Client: My target is a DUF6455 family protein from Celeribacter sp., with this sequence: MPMSVNPTFRGHSMLLSEMAETLGVDLAGAVRRGDIAPLDLVNRVYRCQSCSSPDICSKFIAAHKQTGARLAPCYCRNKEALEQMARVEATPSTRARSDKR

The starting antibody Fv, numbered sequentially along each chain, is: VH: DVQLQESGPSLVKPSQTLSLTCSVTGDSVTNGLWSWIRKFPGNRLEYMGYVLQEGFIHYNPSLKSRISITRDTSKNQYYLDLNSVTTEDTATYYCANLHRGYWGQGTLVTVSA VL: DIVLTQSPATLSVTPGNSVSLSCRASQSVSDDLHWYQQKSHESPRLLIKYASTRASGIPSRFRGRGRGTRFRLSINSVETEDFGMYFCQQDRTTPLTFGGGTKLEIK

This is the structural model for those sequences.
């Protein structure tokens, strides 16, 4: 998908995806699988747009590009949501247990 | 500056379709979440539906069989159609981007024989 | 549907005094709870987003707090321009819902 000409929304959508990747979250895959509701995703982007720390967010992502990170930075307005998604992806049997087969 | 403006009829007869247009300037209707909200007499606000940047649409289940929301990105507009109206649909109708705090000025639509 | 219950329905206050408005959700909305002001014959104005973040241009006398099911909007030293309706709104879960409102009026 080409970059948006509106940098405010799409720019933060990209930043959110990069932070997710740094935490081991496949956000694009979660969207395709329907694991995240469309409204919830849009809210995550709007929360990112209200963040006062986009520059240090970008630096955090760059610093952890090769190693990844276990936790989002404390200033991230999506910290809890992203860390919860990371826990779910790190625990493959969690989905099967939730289904109660 | 971002501006939203509703346009359409102010009087609609029962059983007809209410059709409204939201014209947006200063931002693209492809960016984020664009909604229709109505305010009934007595100050009750009701969410009607929205369209998201990827074209996802959601309707309030209370209106699902009667409501349609569409957009025209080349005109930077989005639309509300509400079918089979009754006097209970009399309200002030707003288009809005709730997350950014952008609202149109509202248009009163009266449903009356 | 998530029901948002606002209280009180009407709050009378002398300008210069402070007030607190309540919004309770029927189930957790985390902090996906927003506050609007609407004056007579005007469109709603976004005051607080995500429970506690003031929207652009909103005076510091407006403060929001809360998480989960219990939220408050405080207005320190109410000014004459603050009178009107106040609504909470959630977008955690579809359909989006609004509270019934609190009318802030001059005492």
């Amino acid at each position: 998908m080409p970059m948006s000409v509106n940098p405010t929304f799409r720019g933060h959508s990209m930043l959110l995806s990069e932070m997710a990747e740094t935490l081991g979250v496949d956000l694009a895959g979660a969207v395709r699988r329907g694991d995240i509701a469309p409204l919830d995703l849009v809210n995550r982007v709007y929360r990112c747009q209200s963040c006062s720390s986009p520059d240090i967010c970008s630096k955090f992502i760059a610093a952890h590009k090769q190693t990844g990170a276990r936790l989002a930075p404390c200033y991230c307005r999506n910290k809890e949501a992203l860390e919860q998604m990371a826990r779910v992806e790190a625990t493959p049997s969690t989905r099967a247990r939730s289904d109660k087969r | 500056d971002v501006q939203l403006q509703e346009s359409g009829p102010s009087l609609v007869k029962p059983s007809q379709t209410l059709s409204l247009t939201c014209s947006v300037t200063g931002d693209s209707v492809t960016n984020g979440l664009w909604s229709w909200i109505r305010k009934f007499p007595g100050n009750r606000l009701e969410y009607m539906g929205y369209v998201l940047q990827e074209g996802f649409i959601h309707y309030n289940p209370s209106l699902k069989s009667r409501i349609s929301i569409t957009r025209d990105t080349s005109k930077n507009q989005y639309y509300l159609d509400l079918n089979s109206v009754t006097t209970e649909d009399t309200a002030t109708y707003y288009c809005a981007n709730l997350h950014r705090g952008y609202w149109g000025q509202g248009t009163l639509v009266t449903v009356s024989a | 549907d998530i029901v948002l219950t606002q209280s009180p329905a009407t709050l009378s206050v002398t300008p210069g005094n402070s007030v607190s408005l309540s919004c309770r959700a029927s189930q957790s909305v985390s902090d996906d709870l927003h506050w609007y002001q609407q004056k007579s014959h005007e469109s709603p104005r976004l005051l607080i987003k995500y429970a506690s973040t003031r929207a652009s241009g909103i005076p510091s006398r407006f403060r929001g707090r809360g998480r989960g099911t219990r939220f408050r909007l405080s207005i320190n030293s109410v000014e004459t321009e603050d009178f009107g309706m106040y609504f909470c709104q959630q977008d955690r879960t579809t359909p989006l819902t609004f509270g019934g409102g609190t009318k802030l009026e001059i005492k």

Consultant: All structures here are computed, and every verdict on binding comes from prediction, not measurement.

Client: The first trial changes H:Asn31 to Tyr and L:Tyr50 to Trp. Is affinity likely to rise or fall?

Consultant: Likely to rise, by a lot. H: and L: mark the antibody's heavy and light chains, and unprefixed residues are the target's. In CDR-H1, H:Tyr31 keeps the packing on Phe9 and adds packing and a hydrogen bond with Arg10. In CDR-L2, L:Trp50 gives up a hydrogen bond to Asn43 but covers Ser50 as well as Tyr46 and Arg47. Larger aromatic surfaces probably help, though the credit can't be divided. This becomes the working design.

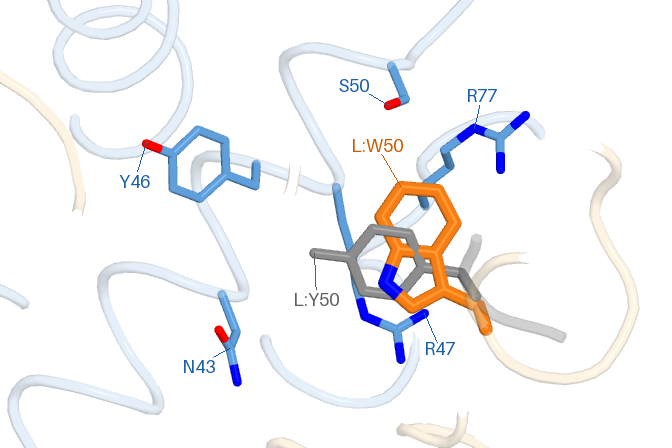
L:Tyr50 to Trp beside Asn43, Tyr46, Arg47 and Ser50, with the old side chain gray, the new one orange and the target blue. Only one of the repeated predictions is pictured each time, with dashes for its possible hydrogen bonds; only those that persist from model to model count as bonds in the text.

Client: Say we change L:Asp31 to Ser and L:Trp50 back to Tyr. Gain, loss, or no real change?

Consultant: A predicted loss. In CDR-L1, the salt bridge to Arg47 becomes a plain hydrogen bond. L:Tyr50 recovers hydrogen bonding with Asn43 but no longer reaches Ser50. Either the lost charge or the smaller ring could be responsible, and neither edit is kept.

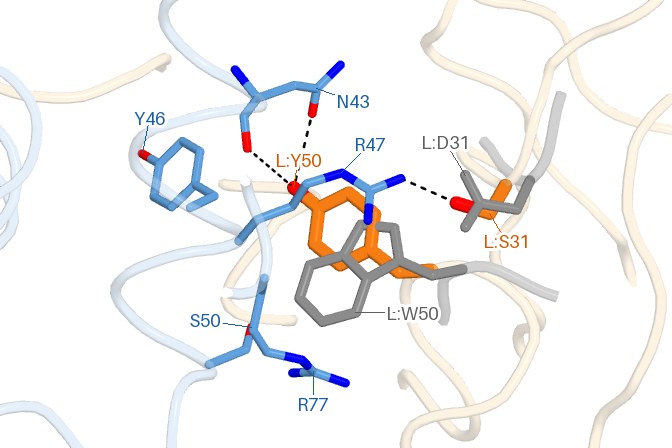
L:Trp50 to Tyr and L:Asp31 to Ser, with Asn43, Tyr46, Arg47 and Ser50.

Client: True or false: L:Asp31 to Tyr makes a weaker binder.

Consultant: False; predicted binding barely shifts. The ring packs on Arg47 in place of the salt bridge, and neighboring L:Asp32 loses its own bridge to that arginine. Aromatic rings lie well against arginine, which may compensate. The working design keeps L:Asp31.

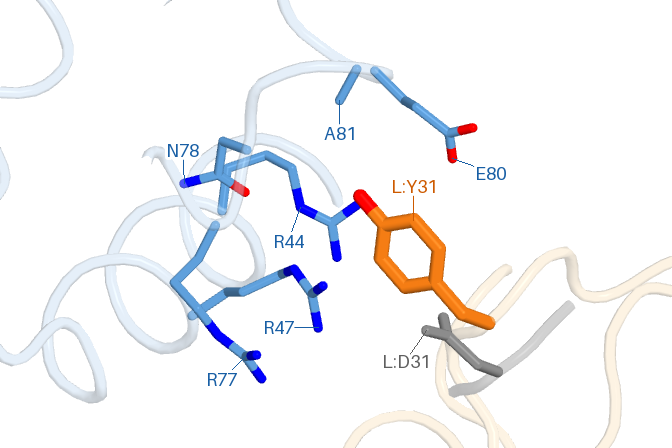
L:Asp31 to Tyr, with Arg44, Arg47 and Arg77.

Client: Does H:Gly32 to Ala with L:Thr53 to Lys improve binding?

Consultant: No, it is predicted to make binding worse. H:Gly32 only grazes Phe9 and Tyr46. With alanine there, H:Tyr31 comes off Phe9, and H:Leu33 loses both its packing on Val42 and its backbone hydrogen bond to Tyr46. L:Lys53 also puts a positive charge near Arg77, which threonine just brushed. A disturbed loop and repulsion are both plausible causes, and both edits are dropped.

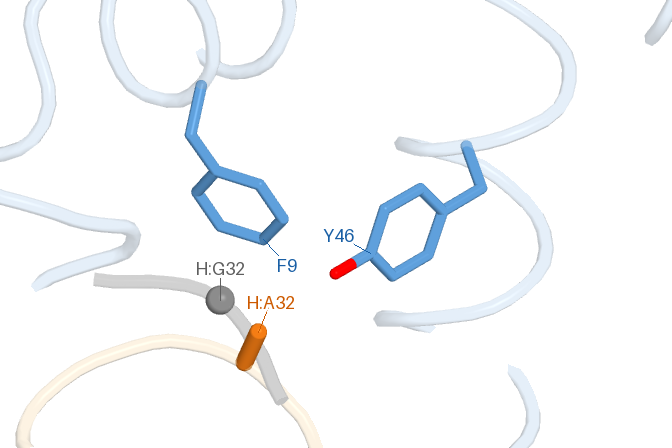
H:Gly32 to Ala, with Phe9 and Tyr46.

Client: How would you assess L:Asp91 to Asn?

Consultant: It is likely to gain affinity. This CDR-L3 residue hydrogen-bonds to Asn43 through its backbone either way, while H:His99 stops packing on Asn43 and L:Asp32 loses its bridge to Arg47, so the contacts don't explain the gain. Perhaps a neutral amide is easier to shield from water than a charge. L:Asn91 joins the working design.

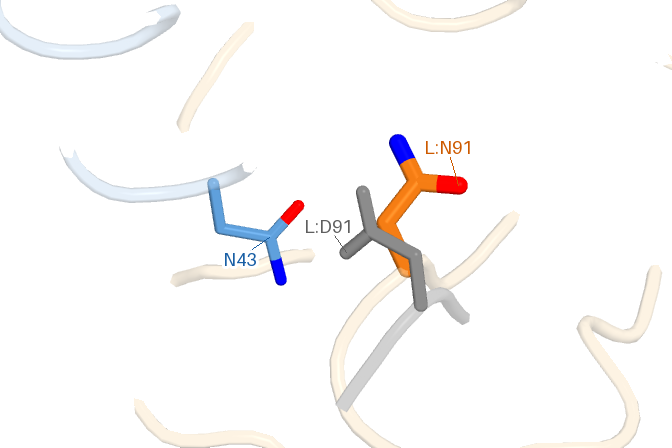
L:Asp91 to Asn, with Asn43.

Client: Suppose we combine H:Tyr31 to Lys, H:Gly32 to His and H:Leu52 to Asp. What happens?

Consultant: A large predicted loss. H:Lys31 abandons Phe9 and Arg10. In CDR-H2, H:Asp52 leaves Pro38 and Val42, and H:Phe56 slips off Pro38 too. H:His32 packs on and hydrogen-bonds to Tyr46, but that apparently can't make up for putting charges at two largely nonpolar contacts. The working design stands.

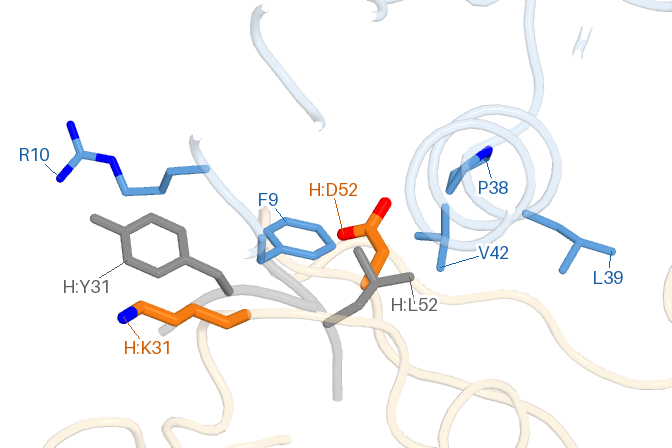
H:Leu52 to Asp and H:Tyr31 to Lys, with Phe9, Arg10, Pro38 and Val42.

Client: True or false: H:Gly32 to Asn with L:Lys49 to Arg weakens binding.

Consultant: True, in the prediction. Neither new residue holds a steady target contact, whereas H:Gly32 grazed Phe9 and Tyr46, and the framework residue L:Lys49 grazed Ser50. Despite contacts gained by H:His99 and L:Asp32, the hydrogen bonds from H:Tyr31 to Arg10 and from H:Leu33 to Tyr46 disappear. CDR-H1 may need glycine's small size or backbone freedom. We keep neither edit.

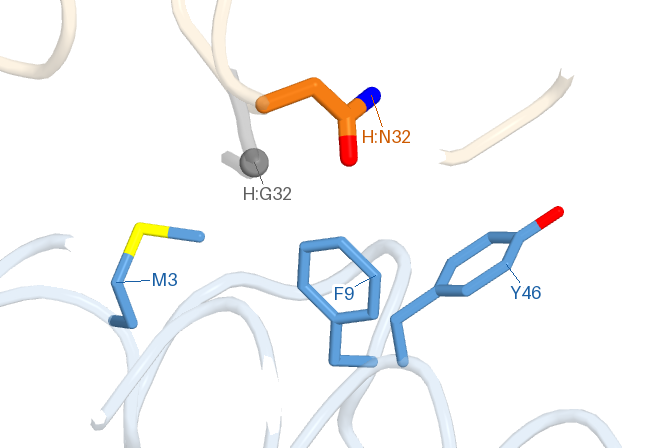
H:Gly32 to Asn, with Met3, Phe9 and Tyr46.

Client: Does L:Thr94 to Ala help?

Consultant: No, it's predicted to be roughly neutral. Both side chains sit in CDR-L3 at the fringe of Leu39, so threonine's hydroxyl and methyl seem to contribute little. The working design is unchanged.

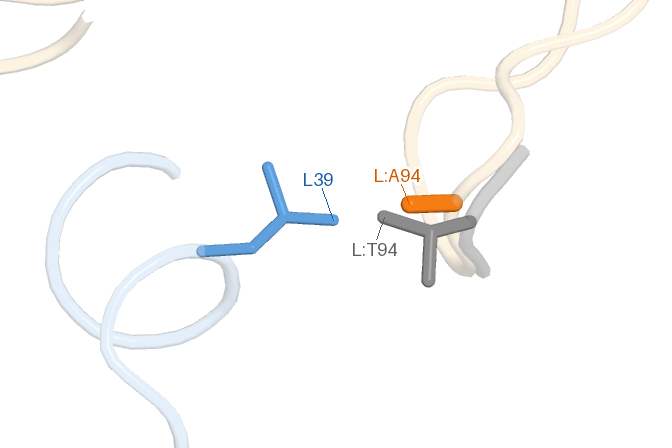
L:Thr94 to Ala, with Leu39.

Client: Assess H:Arg100 to Leu, L:Lys49 to His and L:Thr53 to Leu together.

Consultant: They are likely to gain affinity. In CDR-H3, H:Leu100 packs on Tyr46 as arginine did, and L:His49 still only skims Ser50. L:Leu53 trades a hydrogen bond to Arg77 for packing against it, and L:Trp50 adds contact with Asn43. Better packing could explain this, as could less positive charge facing an arginine-rich surface. All three enter the working design.

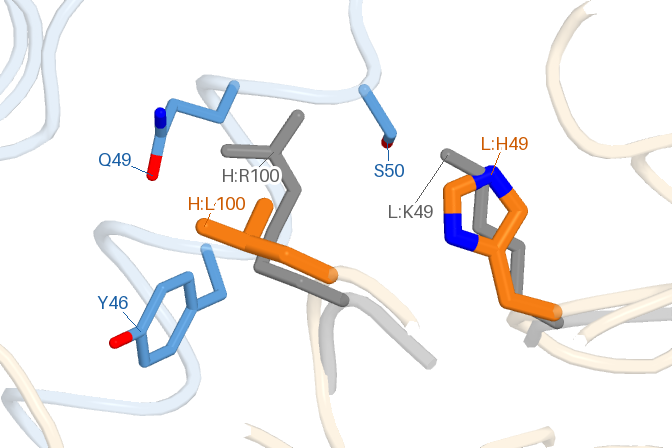
H:Arg100 to Leu and L:Lys49 to His, with Tyr46, Gln49 and Ser50.

Client: Say we introduce H:Gly32 to Met and L:Thr93 to Met. Gain, loss, or neither?

Consultant: Loss, as modelled. H:Met32 packs on Asn6, Phe9 and Tyr46, far beyond glycine's light touch, but H:Tyr31 loses its packing on Phe9 and Arg10, and H:Leu33 its backbone bond to Tyr46. Position L:93 stays marginal to Leu39. The new contacts seem to come at the expense of better ones, and both edits are discarded.

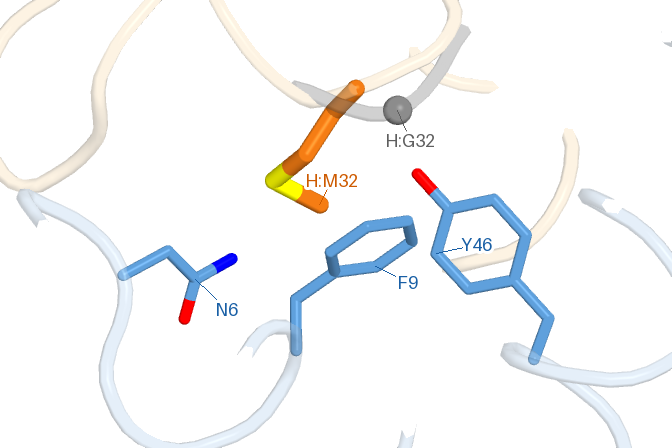
H:Gly32 to Met, with Asn6, Phe9 and Tyr46.

Client: True or false: H:Tyr31 to Arg with H:Leu52 to Trp gives a weaker binder.

Consultant: True, it is expected to be weaker. H:Arg31 still packs on Phe9, but faces Arg10 with a like charge where tyrosine made a hydrogen bond. H:Trp52 adds Leu41 to Pro38 and Val42, yet H:Gln53 leaves Phe9 and H:Leu33 loses its bond to Tyr46. Repulsion, crowding or both may be at work. The working design stays.

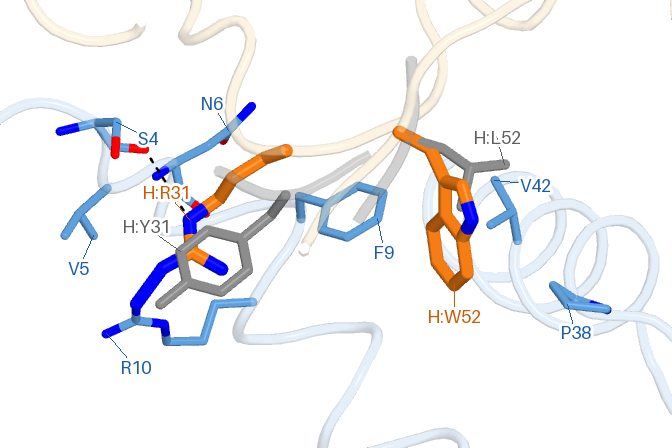
H:Tyr31 to Arg and H:Leu52 to Trp, with Phe9, Arg10, Pro38 and Val42.

Client: Do H:His99 to Ser, L:Asp31 to Ser and L:Asn91 to Thr improve binding?

Consultant: No, predicted binding gets worse. H:Ser99 in CDR-H3 keeps histidine's contacts with Asn43 and Tyr46, though with less surface, and L:Thr91 keeps the backbone bond to Asn43. L:Ser31 again reduces the Arg47 salt bridge to a hydrogen bond. L:Asp32 leaves Asn43 for a bridge to Arg44, close to the like-charged Asp40, which L:Arg92 now pairs with. No single cause stands out, and none of the edits is kept.

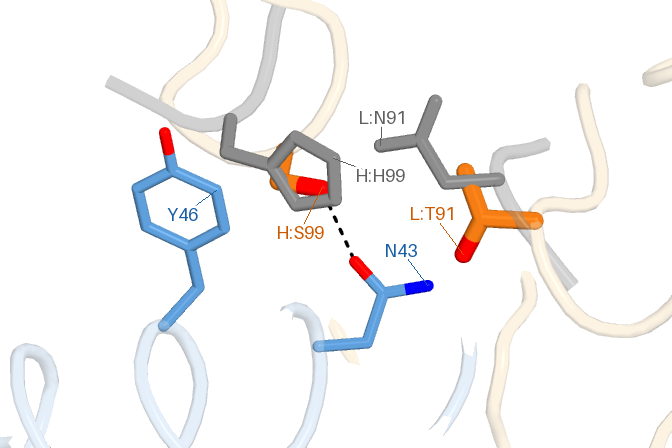
H:His99 to Ser and L:Asn91 to Thr, with Asn43 and Tyr46.

Client: Is affinity likely to rise or fall with H:Tyr31 to Ile, H:Leu100 to Gly and L:Leu53 to Asp?

Consultant: Likely to fall sharply. H:Ile31 holds Phe9 but loses Arg10, and H:Gly100 has no side chain to cover Tyr46. L:Asp53 swaps packing on Arg77 for a salt bridge, and L:Asp32 gains bridges to Arg44 and Arg47. The ion pairs apparently don't repay the lost packing, so the working design holds.

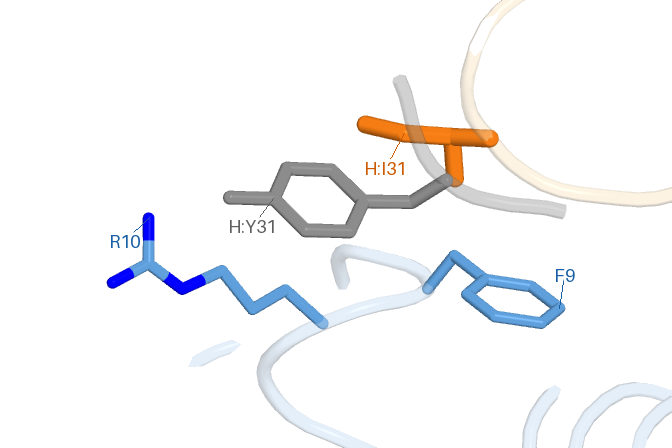
H:Tyr31 to Ile, with Phe9 and Arg10.

Client: Say we make only H:Leu100 to Met. Any change?

Consultant: No real change is predicted. Methionine packs on Tyr46 just as leucine does, suggesting that the exact shape matters little. H:Leu100 remains.

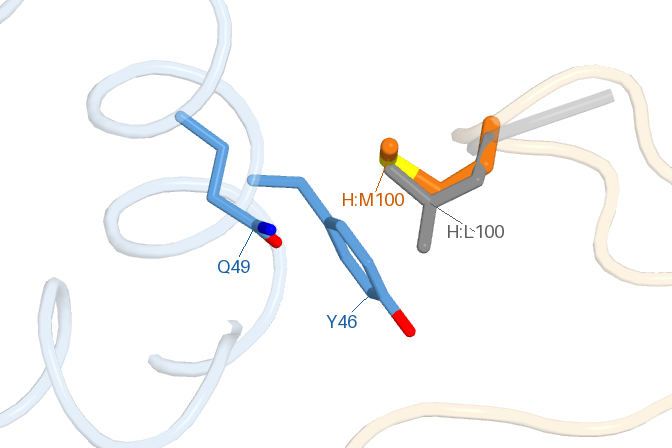
H:Leu100 to Met, with Tyr46 and Gln49.

Client: True or false: H:Leu33 to Gly with H:Leu52 to Gln weakens binding.

Consultant: True, by prediction. H:Gly33 preserves the backbone bond to Tyr46 but loses the packing on Val42. H:Gln52 still lies on Pro38 and Val42, and adds a hydrogen bond to the backbone of Pro38. That nonpolar patch probably prefers its leucine cover, so both leucines stay.

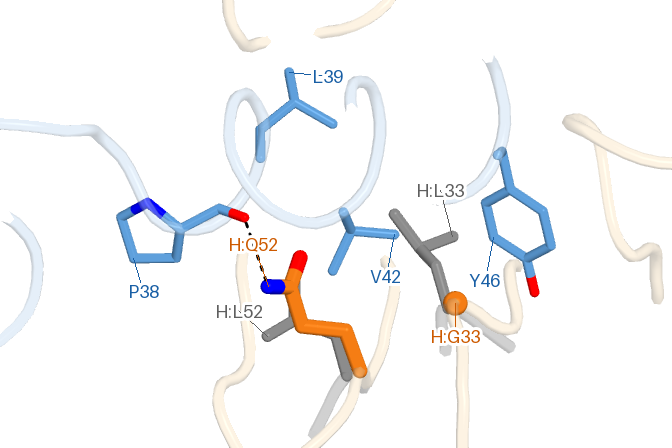
H:Leu52 to Gln and H:Leu33 to Gly, with Pro38, Val42 and Tyr46.

Client: Does combining H:His99 to Trp, L:Asp31 to Trp and L:Asp32 to Leu improve binding?

Consultant: No, it is predicted to make binding far worse, and the antibody sits differently. H:Trp99 lands on Leu39 and Asp40, L:Trp31 on Asp35, and L:Leu32 on Asp35, Ile36 and Ala37. The old residues' hydrogen bonds to Asn43, packing on Tyr46 and salt bridge to Arg47 are gone. This polar center probably can't accept so much hydrophobic bulk at once. The edits are set aside.

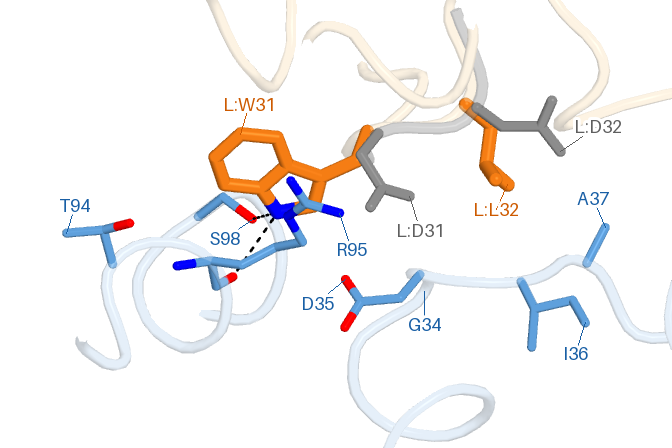
L:Asp31 to Trp and L:Asp32 to Leu, with the old binder laid onto the new pose near Asp35, Ile36 and Ala37.

Client: How would you assess H:Leu100 back to Arg?

Consultant: Affinity probably holds. Arginine's long side chain still packs on Tyr46 and also reaches Gln49. This suggests that the earlier gain accompanying H:Leu100 owed more to L:His49, L:Leu53 or both. The working design keeps leucine.

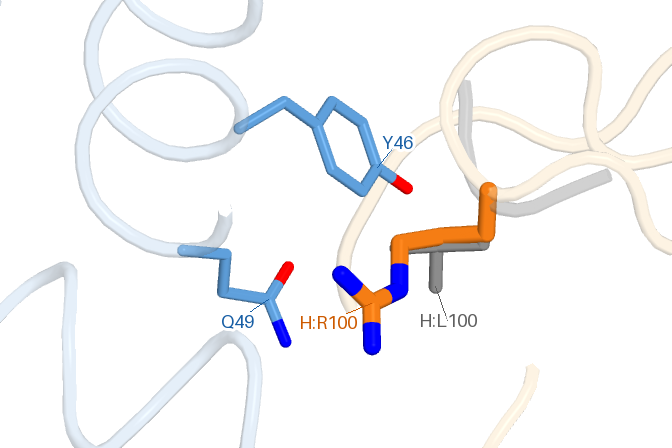
H:Leu100 to Arg, with Tyr46 and Gln49.

Client: Which design comes out best overall?

Consultant: The working design, carrying H:Tyr31, H:Leu100, L:His49, L:Trp50, L:Leu53 and L:Asn91. It is predicted to bind far better than the start, with a confidently modelled interface. Its sequence is: VH: DVQLQESGPSLVKPSQTLSLTCSVTGDSVTYGLWSWIRKFPGNRLEYMGYVLQEGFIHYNPSLKSRISITRDTSKNQYYLDLNSVTTEDTATYYCANLHLGYWGQGTLVTVSA VL: DIVLTQSPATLSVTPGNSVSLSCRASQSVSDDLHWYQQKSHESPRLLIHWASLRASGIPSRFRGRGRGTRFRLSINSVETEDFGMYFCQQNRTTPLTFGGGTKLEIK

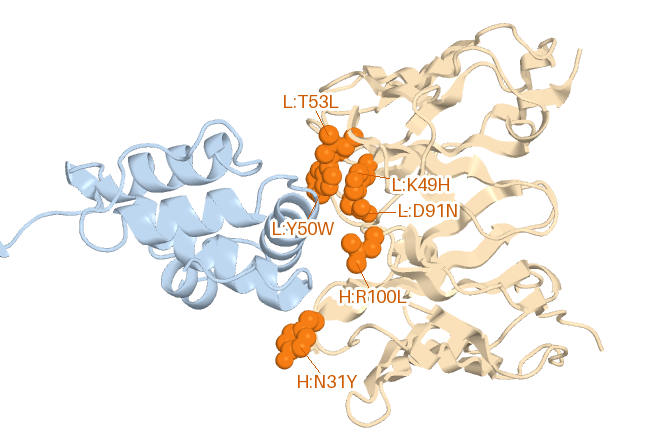
The whole final complex, with the target pale blue, the binder pale orange and the side chains that differ from the start as orange spheres.

Client: So what does this target want from a binder?

Consultant: The predictions favor covering the helical face from Pro38 to Arg47, with nearby Phe9 and Arg10. Many edits came in groups, so most individual preferences are inferences.

They favor tyrosine at H:31 for Phe9 and Arg10, and leucines at H:33 and H:52 for Val42 and Pro38. Tyr46 takes hydrogen bonds from H:Asn97 and the H:Leu33 backbone, plus packing from L:Trp50 and from H:100, where leucine, methionine and arginine serve about equally. Around Asn43 they favor polar partners: H:His99, L:Asp32 and a neutral asparagine at L:91. Arg47 accepts aspartate or tyrosine at L:31, leucine at L:53 suits Arg77, and L:Arg67 keeps a salt bridge to Glu80.

They disfavor replacing H:Gly32, putting positive charges beside Arg10 or Arg77, stripping the packing from Val42 or Tyr46, and crowding the polar center with several bulky hydrophobic residues.